User: What surface of NAD kinase (nadK) from Syntrophomonas wolfei is in play for this antibody Fv?

Target: MKIILVNNRFKENTEKKAQEIAGQLSALNVEVIIDNGLDEPYAGTVDFIMVLGGDGTMLRAARRYGQRAIPVLGVNMGTVGFLSNIEINELAEYLPLILREEYSLEARMMLEVAVFQQQSLLTRVFCLNELLLRSNSPRMLSFALEISGQKLEPYRGDGLIVSTTTGSTAYSLSAGGPIADPQLDAFIVTPVASHIINKRPLVVSPEREISLHLLEEREAIIGIDGQIKMDFGAENRVLIKRAPHPLLMVNLKAKPFFTSIDRSLQRQ

Starting design: VH: QVQLVESGGGVVQPGRSLRLSCTASGFTFSQYGVHWVRQAPGKGLEWVAAISYEGSNKYYAESVKGRFTISRDNSKNILFLQMDSLRLEDTAVYYCAKDHLWFGRSSYGMDVWGQGTLVTFSS VL: DIQMTQSPSSVSASVGDRVTITCRASQGISSWLAWYQQKPGKAPKLLIYAARSLQSGVPSRFSGSGSGSDFTLTISSLQPEDFATYYCQQANSYPLTFGGGTKVEHK

Structure prediction before any mutation:
Amino acid sequence: MKIILVNNRFKENTEKKAQEIAGQLSALNVEVIIDNGLDEPYAGTVDFIMVLGGDGTMLRAARRYGQRAIPVLGVNMGTVGFLSNIEINELAEYLPLILREEYSLEARMMLEVAVFQQQSLLTRVFCLNELLLRSNSPRMLSFALEISGQKLEPYRGDGLIVSTTTGSTAYSLSAGGPIADPQLDAFIVTPVASHIINKRPLVVSPEREISLHLLEEREAIIGIDGQIKMDFGAENRVLIKRAPHPLLMVNLKAKPFFTSIDRSLQRQ
Amino acid sequence: QVQLVESGGGVVQPGRSLRLSCTASGFTFSQYGVHWVRQAPGKGLEWVAAISYEGSNKYYAESVKGRFTISRDNSKNILFLQMDSLRLEDTAVYYCAKDHLWFGRSSYGMDVWGQGTLVTFSS
Amino acid sequence: DIQMTQSPSSVSASVGDRVTITCRASQGISSWLAWYQQKPGKAPKLLIYAARSLQSGVPSRFSGSGSGSDFTLTISSLQPEDFATYYCQQANSYPLTFGGGTKVEHK
């Protein structure tokens, strides 16, 4: 059995703990690949991914590995988030179930984001929470949103968020979007500081294609999961679709989403 | 640099057929919707037809529906207008025009135009 | 079909004048309106799209305003090269439709 162990190099306690867990797994004849974010994603075949840390570490793991249909377990190391399933001090209890593959999987929709410069594909990335388009200056953006070729009235404001249902508790929520059940597949389109009163958040079928482009020359940024940033200008366009594969999240311990909402949000 | 050049206009008899061509250069033709727009002598602009960048969606003005067919060959960078059952009311300069937005299924305006090709009739 | 009504049909003006042309749609078209300039014997030239967005290379004396069904093209200080016919065009839905045109002539 081969496992990727994902941690955040910049969190001292996660690096030390990752080495301890790797040693425990090796003693059980489990081959361990440590991904601390410094190297390219491991390209070889693996059976399981274990994420040590908070939601941010899970987002990186999802971007790196989420399209490979590998089970991903979130292991909390302190601060309760939305994407961890078990606590670090419970790992020894659940290890036998992991090794016997005695767990369920919860599918979480991901976004496929293609960014163009004029005629050329500049990059294609996958994300778990959201794409953000925002102004990179004091001036408002004027931009067009298309949903499956249908133009909406132009947006004016600081930007726009296109999130998954998993991302509904992230930046989208702060911008006034709804909390969504992460078991649903949908896009949530949330304006950021819109100057147009009638621009409400939209919930959109995952079968739709979403595109964004500026209507005036302005300095803007595309943000992905709050962790990747790209310049965005009048020569660029973004296309957003449901990713080909969902993130397969491991469920070992019941974690009721609705009864935990207030605790999880208050810790943000 | 970015250029559209129409051809195939001429003198024709009513009820006959004519095929117009528009050759594109200086941009990636296959990424843009394209249009035919006509202008009768001394008259205003009349939109005639449009075709999506991949060629799957075609739209027509009511005045030409059923008689005109728009098509494109993205491998040769050519837009076509097949005009059947021509009428005297079809007398015009015919322009091809490129839509502003790449990969769009809807129009944002026509930012590049050809110089037009004249279609007229002999009795 | 969405009908586009332009007014006036013509304007006599002098260099330096402020010129205002209006366009009304028969139903709401949001902000999806384009303005074109056409000189005799020439193809139209896109000036403005999305009601107020200035096309690259178009002088800043041209501006567009409006939304819904009522739109305005303004030339703040007419120049000799601005004597031309101007067309509005809705880009909200197919079939696309043009206004009847406004000819701006030397007084």
């Amino acid at each position: 059995m081969k496992i990727i162990l994902v941690n955040n190099r910049f969190k001292e306690n996660t690096e030390k703990k990752a080495q301890e867990i790797a040693g425990q797994l090796s003693a059980l004849n489990v081959e361990v690949i440590i991904d601390n974010g410094l190297d390219e994603p491991y390209a070889g075949t693996v059976d399981f991914i274990m994420v040590l840390g908070g939601d941010g570490t899970m987002l990186r793991a999802a971007r790196r590995y989420g399209q490979r249909a590998i089970p991903v377990l979130g292991v909390n190391m302190g601060t309760v988030g939305f994407l961890s399933n078990i606590e670090i001090n419970e790992l020894a209890e659940y290890l036998p179930l992991i090794l016997r593959e005695e767990y369920s999987l919860e599918a979480r929709m991901m976004l496929e984001v293609a960014v163009f410069q004029q005629q050329s594909l500049l990059t294609r990335v996958f994300c778990l929470n959201e794409l953000l388009l925002r102004s990179n200056s004091p001036r408002m953006l004027s931009f067009a949103l298309e949903i499956s070729g249908q133009k909406l009235e132009p947006y004016r404001g600081d930007g726009l968020i296109v999130s998954t249902t998993t991302g509904s508790t992230a930046y989208s929520l702060s911008a006034g979007g709804p909390i969504a059940d992460p078991q649903l597949d949908a896009f949530i389109v949330t304006p950021v500081a819109s100057h147009i009163i009638n621009k409400r958040p939209l919930v959109v079928s995952p079968e739709r294609e979403i595109s964004l482009h500026l209507l005036e020359e302005r300095e803007a940024i595309i943000g992905i999961d709050g962790q990747i940033k790209m310049d965005f200008g009048a020569e660029n366009r973004v296309l957003i679709k449901r990713a080909p594969h969902p993130l397969l999240m491991v469920n070992l311990k019941a974690k009721p989403f609705f009864t935990s909402i207030d605790r999880s949000l208050q810790r943000q | 640099q970015v250029q559209l050049v129409e051809s195939g206009g001429g003198v024709v008899q009513p009820g006959r057929s004519l095929r117009l061509s528009c050759t594109a250069s200086g941009f990636t033709f296959s990424q843009y919707g394209v249009h035919w727009v006509r202008q009768a002598p001394g008259k205003g602009l009349e939109w005639v037809a449009a075709i999506s960048y991949e060629g799957s969606n075609k739209y027509y003005a009511e005045s030409v529906k059923g008689r005109f067919t728009i098509s494109r060959d993205n491998s040769k960078n050519i837009l076509f207008l097949q005009m059947d059952s021509l009428r005297l009311e079809d007398t015009a300069v015919y322009y091809c025009a490129k839509d502003h937005l790449w990969f769009g299924r809807s129009s944002y305006g026509m930012d590049v135009w050809g110089q037009g090709t004249l279609v007229t009739f002999s009795s | 079909d969405i009908q586009m009504t332009q007014s006036p049909s013509s304007v006599s003006a002098s260099v330096g004048d402020r010129v205002t042309i209006t366009c009304r749609a028969s139903q709401g078209i949001s902000s999806w309106l384009a303005w074109y300039q056409q000189k005799p014997g020439k193809a139209p030239k896109l000036l403005i799209y999305a009601a107020r967005s200035l096309q690259s290379g178009v002088p800043s004396r041209f501006s567009g305003s409006g939304s819904g069904s009522d739109f305005t093209l303004t030339i703040s200080s007419l120049q000799p090269e601005d004597f031309a016919t101007y067309y509005c065009q809705q880009a909200n839905s197919y079939p696309l439709t043009f206004g009847g045109g406004t000819k701006v002539e030397h007084k």

Advisor: A patch of strands and adjoining loops, mixing charged, polar and hydrophobic side chains. All structures and outcomes here are computed, not measured. Numbering is sequential along each chain; binder residues carry VH or VL, and the rest are the target's. Each mutant is built on the best design so far, the incumbent, and compared with it.

User: What do VH Q31N and VL G28S do?

Advisor: The mutant ranks as poorly as the start, which stays the incumbent. Neither docks reliably, so there are no contacts to compare.

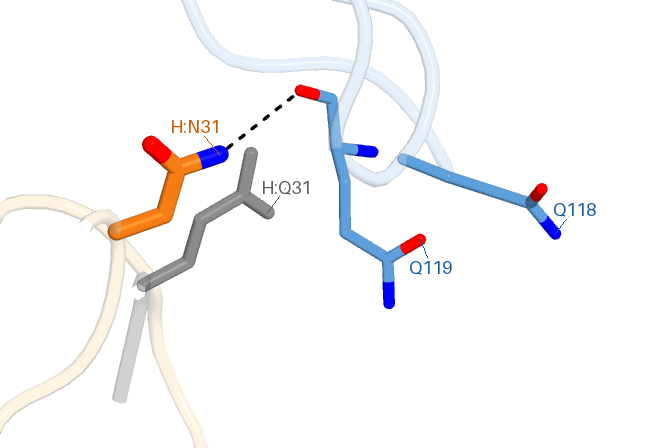
VH Q31N near Gln118 and Gln119, with the old side chain gray, the new one orange and target residues blue. Dashes in these pictures mark polar contacts in a single prediction; the description keeps to bonds found in a majority of the models.

User: And VH T28K with VH Q31N?

Advisor: The ranking is just as poor. A positive charge and a shorter amide in CDR-H1 still leave the placement unresolved.

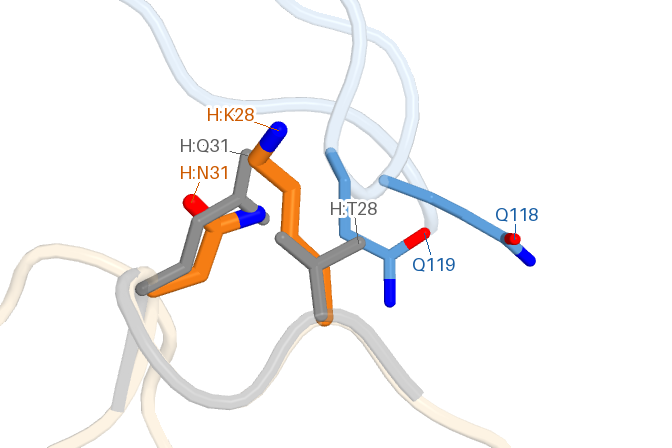
VH T28K and Q31N, with Gln118 and Gln119.

User: What about VH Q31N with VH S106D?

Advisor: This scores above the start and becomes the incumbent. A definite pose appears, with VH Asp106 in CDR-H3 resting against Gln150 and Lys151 and forming a salt bridge to the lysine. VH Asn31 makes no consistent contact, so the charge pair is the likelier help, though it is not isolated.

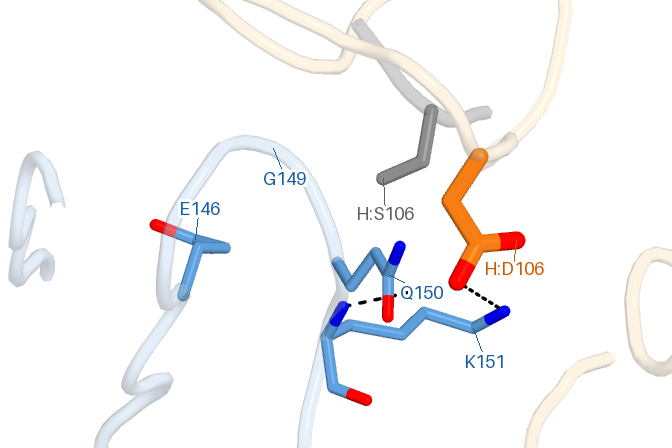
VH S106D, with Gln150 and Lys151.

User: How do VH Y32F, H100Q and D106S fare?

Advisor: They rank far worse, and the pose becomes uncertain. The swaps remove the groups behind hydrogen bonds from VH Tyr32 to Gln119 and VH His100 to Arg237, plus the Lys151 salt bridge. Any of these losses could matter.

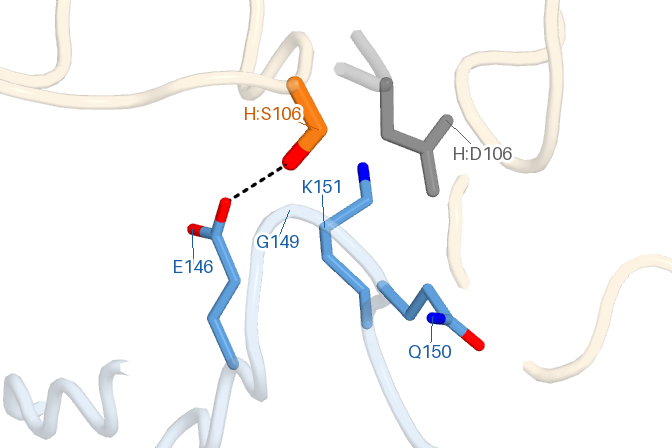
VH D106S, with Gln150 and Lys151.

User: And VH N31H with VH D106S?

Advisor: Computed binding goes down sharply, with no reliable docking. VH Asn31 has no lasting contact to lose, which suggests that this incumbent depends on its salt bridge to Lys151.

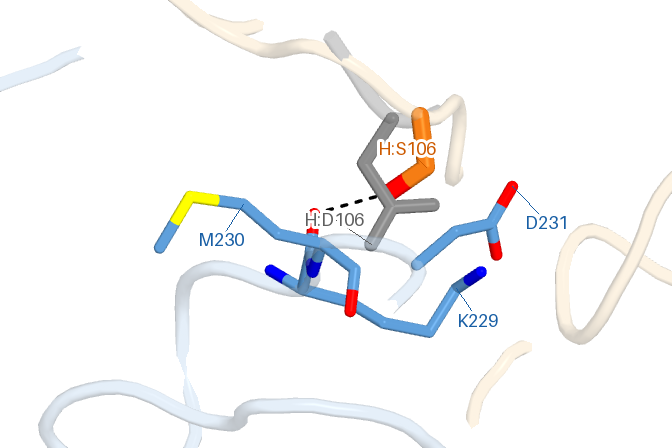
VH D106S, with the old binder laid onto the new pose near Lys229, Met230 and Asp231.

User: What happens with VH G104S, VH D106S and VL S53T?

Advisor: The modelled interaction gets stronger, and all three carry forward. Where VH Gly104 grazes Gly149, serine hydrogen-bonds to Glu146. VH Ser106 holds Lys151 by a hydrogen bond instead of a salt bridge, and VL Thr53 keeps the bond to the Leu215 backbone but loses the packing there.

The pose also shifts: VH Leu101 moves from Glu146 to Arg237, and VH Trp102 from Ser211 and Leu239 to Gln118 and Gln119. The new Glu146 bond may make the salt bridge dispensable, but no swap earns sole credit.

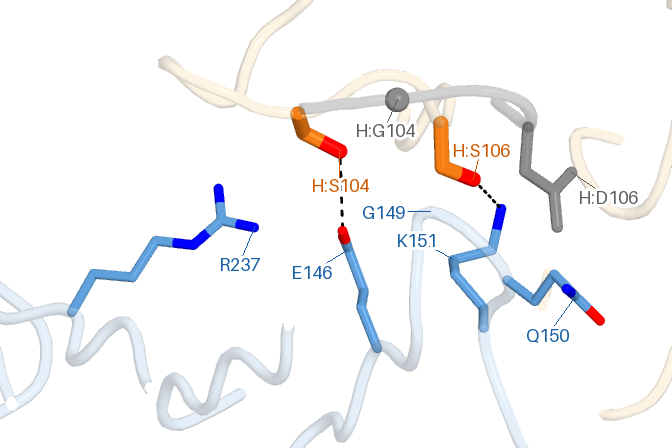
VH G104S and D106S, with Glu146, Gly149 and Lys151.

User: What about VH Y32F, V34M and R105H?

Advisor: That mutant scores below the incumbent. VH Arg105 forms a salt bridge with Glu209, whereas the shorter, mostly neutral histidine only brushes Glu146, Gly149 and Glu209, a plausible cost. VH Phe32 also lacks tyrosine's hydrogen bond to Gln119, while VH residue 34 stays out of steady contact.

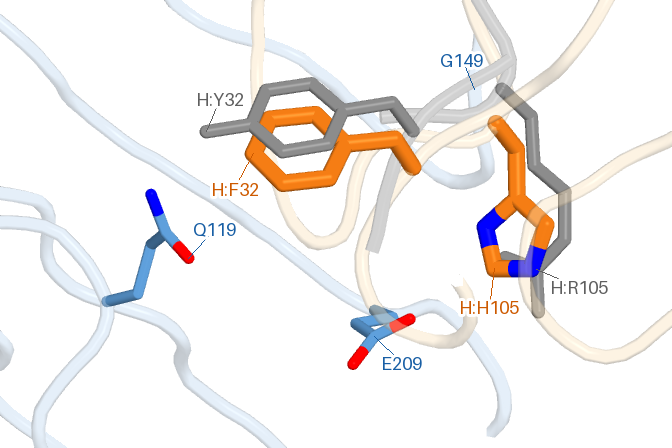
VH R105H and Y32F, with Gln119, Gly149 and Glu209.

User: And VH Y32F, V34M and G55A?

Advisor: Computed binding goes up, making this the incumbent. VH Phe32 still lies against Gln119 without the hydrogen bond, and VH positions 34 and 55 have no regular contact before or after, so contacts do not explain the gain. The contrast with the previous mutant could reflect keeping VH Arg105, adding VH Ala55, or both.

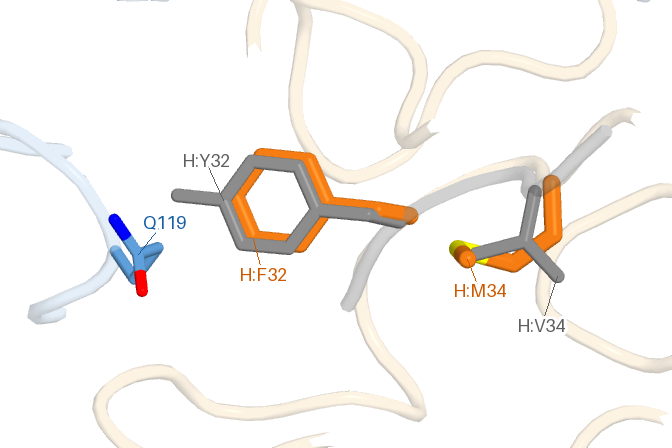
VH Y32F and V34M, with Gln119.

User: What do VH A55G and F103M do?

Advisor: They are predicted to weaken binding. VH Phe103 sits against Phe116; methionine gives that up and shows a backbone hydrogen bond to Arg237. VH Ser106 also trades its Lys151 bond for one to the Gly149 backbone. Losing the aromatic pairing may hurt, though the swap at VH 55, outside the contacts, could contribute.

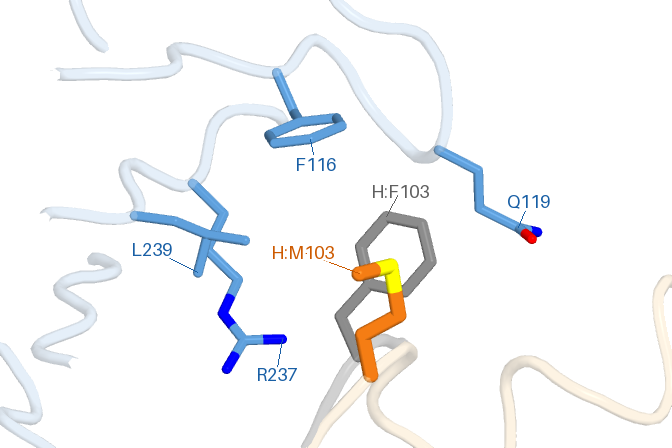
VH F103M, with Phe116 and Arg237.

User: How about VH L101I with VH W102Y?

Advisor: It scores about level, so the incumbent stays. VH Ile101 touches His213 and Arg237 as leucine does. VH Tyr102 keeps tryptophan's contacts with Gln118, Gln119 and Arg237, adding Phe116 packing and hydrogen bonds to the Glu235 and Arg237 backbones. The extra contacts bring no net gain.

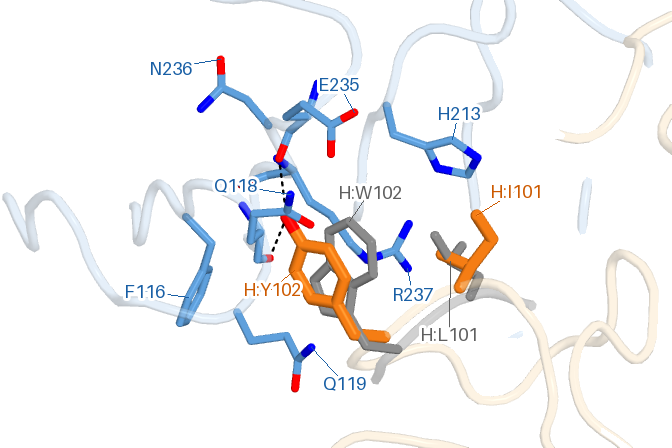
VH L101I and W102Y, with Phe116, Gln118, His213 and Arg237.

User: And VH L101R with VH S104Q?

Advisor: This ranks far worse and has no dependable pose. Arginine puts a positive charge where VH Leu101 meets His213 and Arg237, inviting repulsion. Glutamine may be too long to reproduce the bond from VH Ser104 to Glu146.

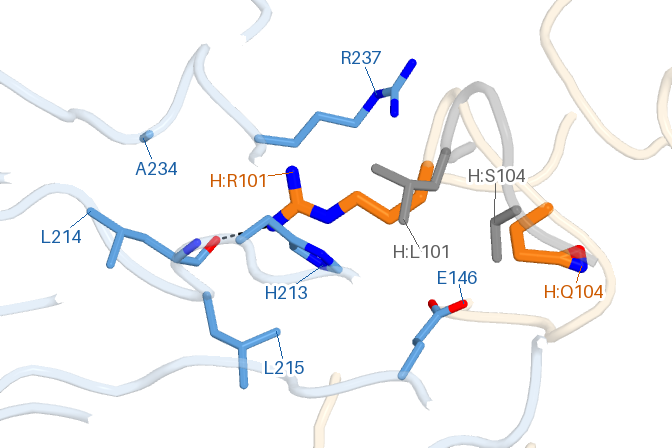
VH L101R and S104Q, with Glu146, His213 and Arg237.

User: What about VH S30Y and A55G?

Advisor: The modelled interaction gets weaker. Neither position holds the target before or after, so the effect seems indirect. VL Thr53 loses its bond to the Leu215 backbone, although VH Asn31 and VH Phe103 gain contact with Gln119.

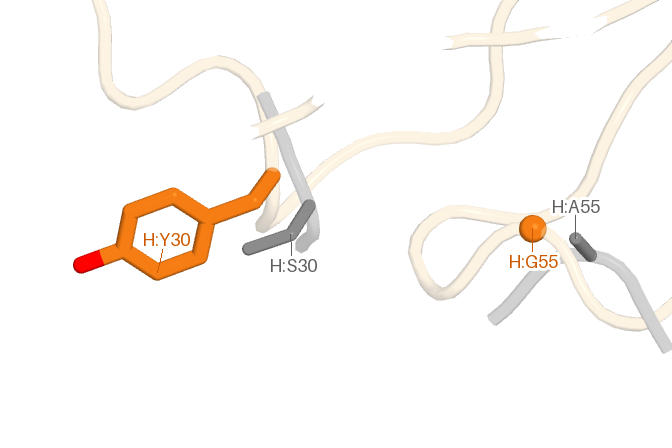
VH S30Y and A55G, with no target residue close enough to draw.

User: What does VH W102Y do alone?

Advisor: It is predicted to strengthen binding and joins the incumbent. Tyrosine preserves tryptophan's packing and hydrogen bonds around Gln118, Gln119 and Arg237 while also reaching Phe116, so the smaller ring may fit better. This suggests that VH L101I cancels the benefit when the two are paired.

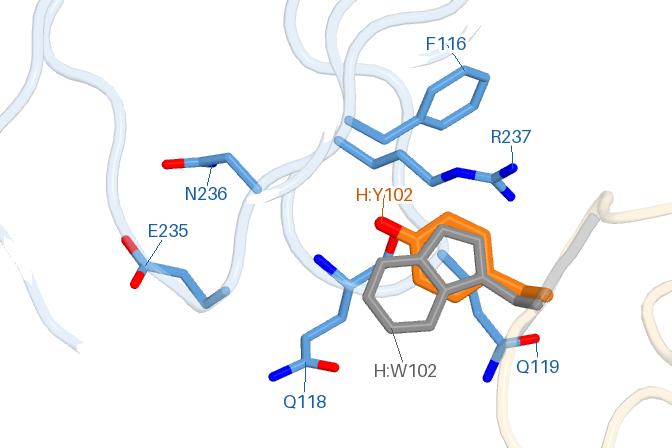
VH W102Y, with Phe116, Gln118, Gln119 and Arg237.

User: And VH A55G, Y102W and Y108W?

Advisor: They score far below the incumbent. VH Trp108 keeps tyrosine's packing and adds Ala144, but loses the hydrogen bond to Glu146. VH Trp102 reaches Phe116 here yet loses the bond to the Gln118 backbone, and bonds from VH Asn31 to Gln119 and VH Ser106 to Lys151 vanish. VH residue 55 remains uninvolved in contacts. Added bulk apparently cannot replace these polar links.

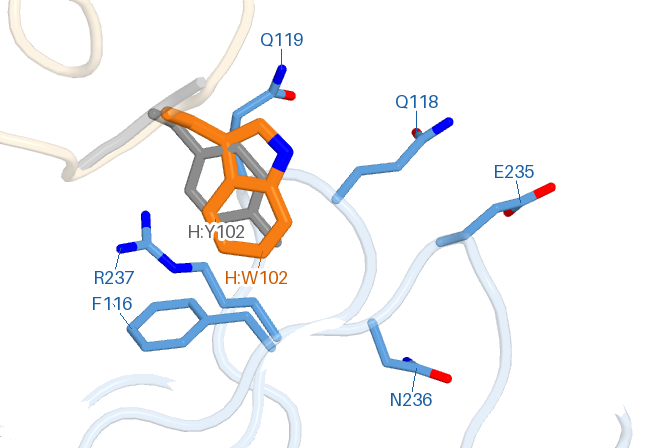
VH Y102W, with Phe116, Gln118 and Asn236.

User: How do VH L101I and Y102W fare?

Advisor: Computed binding goes down steeply. VH Ile101 touches His213 instead of Arg237, VH Trp102 leaves Phe116 and adds Glu235 and Asn236, and VH Asn31 loses its Gln119 bond. This fits a preference for VH Leu101 beside VH Tyr102.

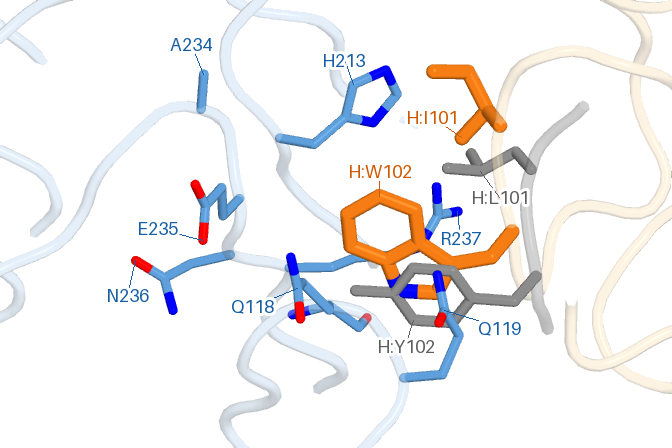
VH L101I and Y102W, with His213, Glu235, Asn236 and Arg237.

User: What about VH Y108R?

Advisor: It ranks far worse, with no settled docking. VH Tyr108 hydrogen-bonds to Glu146 and lies against Glu146, Lys151 and His213. Arginine could in principle pair with the glutamate, but it lacks the ring and may be repelled by Lys151.

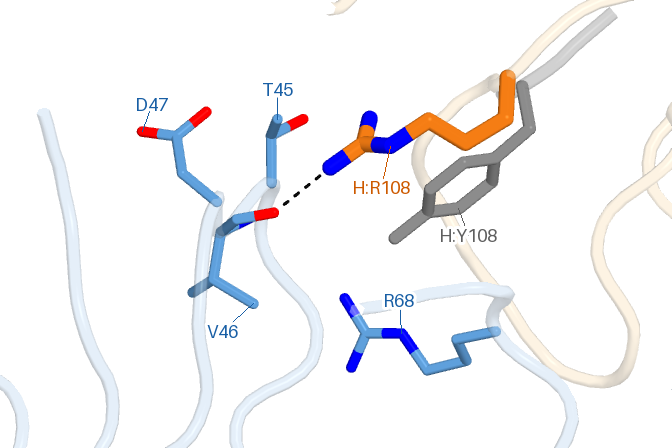
VH Y108R, with the old binder laid onto the new pose near Thr45, Val46, Asp47 and Arg68.

User: And VH A55G, VH Y102W and VL G28R?

Advisor: The modelled interaction gets much weaker, and the placement is unclear. Only VH Tyr102 has direct contacts to lose, but other mutants dock with tryptophan there, even alongside VH Gly55. The new CDR-L1 arginine may therefore add to the harm.

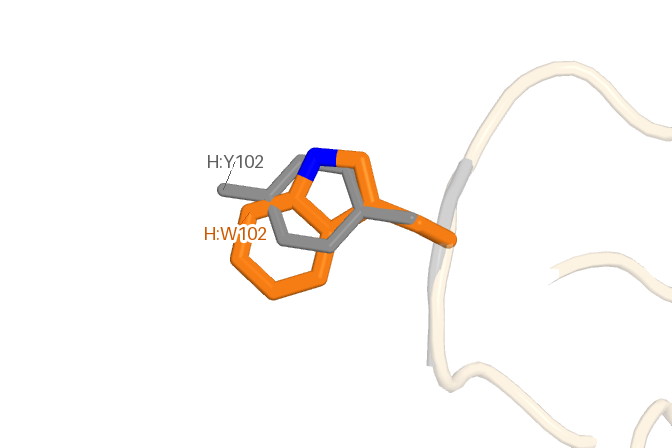
VH Y102W, with the old binder laid onto the new pose and no target residue close enough to draw.

User: What do VH F32K, VL S30R and VL W32G do?

Advisor: They score far below the incumbent, without a trustworthy pose. Glycine removes the VL Trp32 ring, which covers Lys151 and Pro154 and hydrogen-bonds to the Leu152 backbone. Long, charged side chains also replace VH Phe32 at Gln119 and VL Ser30 at Glu153. The missing tryptophan is a likely cause, but the effects are inseparable.

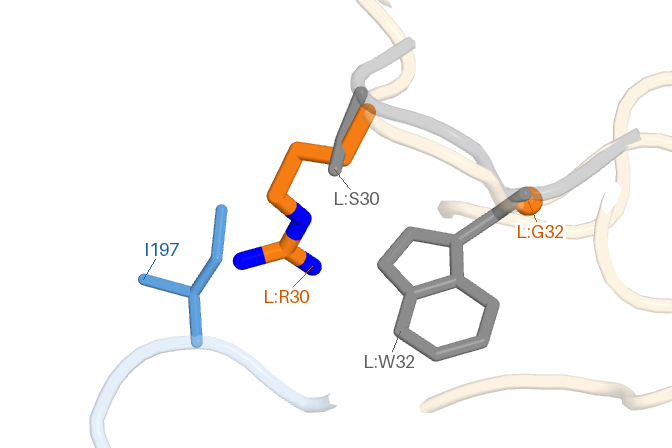
VL W32G and S30R, with the old binder laid onto the new pose near Ile197.

User: Which design is best overall?

Advisor: The incumbent carrying VH Q31N, Y32F, V34M, G55A, W102Y and G104S, plus VL S53T. It ranks far better than the start, and its predicted interface is moderately confident.

Final design: VH: QVQLVESGGGVVQPGRSLRLSCTASGFTFSNFGMHWVRQAPGKGLEWVAAISYEASNKYYAESVKGRFTISRDNSKNILFLQMDSLRLEDTAVYYCAKDHLYFSRSSYGMDVWGQGTLVTFSS VL: DIQMTQSPSSVSASVGDRVTITCRASQGISSWLAWYQQKPGKAPKLLIYAARTLQSGVPSRFSGSGSGSDFTLTISSLQPEDFATYYCQQANSYPLTFGGGTKVEHK

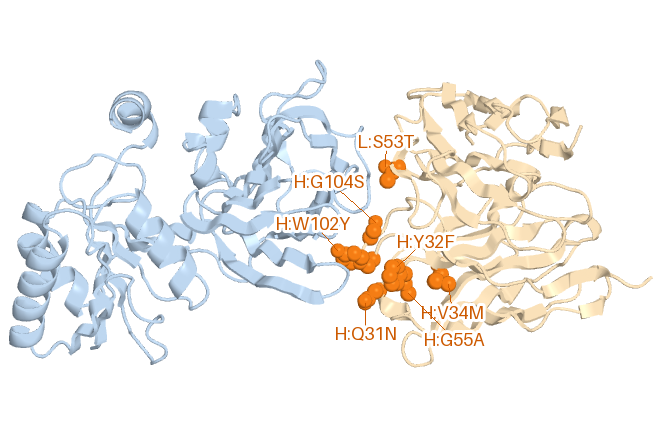
The whole final complex, with the target pale blue, the binder pale orange and side chains that differ from the start as orange spheres.

User: So what does this target want from a binder?

Advisor: The predictions favor a CDR-H3 with a hydrophobic stretch followed by a polar one. VH Leu101 meets Arg237, while VH Tyr102 and VH Phe103 set rings against Phe116, the tyrosine also bonding to the Gln118 backbone. Small hydroxyl side chains at VH 104 and 106 suit Glu146 and Lys151, VH Arg105 pairs with Glu209, and VH Tyr108 supplies both packing and a bond to Glu146.

Around that loop, VH Asn31 and VH Phe32 meet Gln119, VL Trp32 covers Lys151 and Pro154, and VL Thr53 bonds to the Leu215 backbone. VL Arg52 lies near Arg156, a possible but untested repulsion.

Single swaps support the tyrosines, arguing against tryptophan at VH 102 and arginine at VH 108. Combined swaps less certainly disfavor isoleucine or arginine at VH 101, extra bulk at VH 104 or 108, glycine at VH 55, and giving up VH Phe103, VH Arg105 or VL Trp32.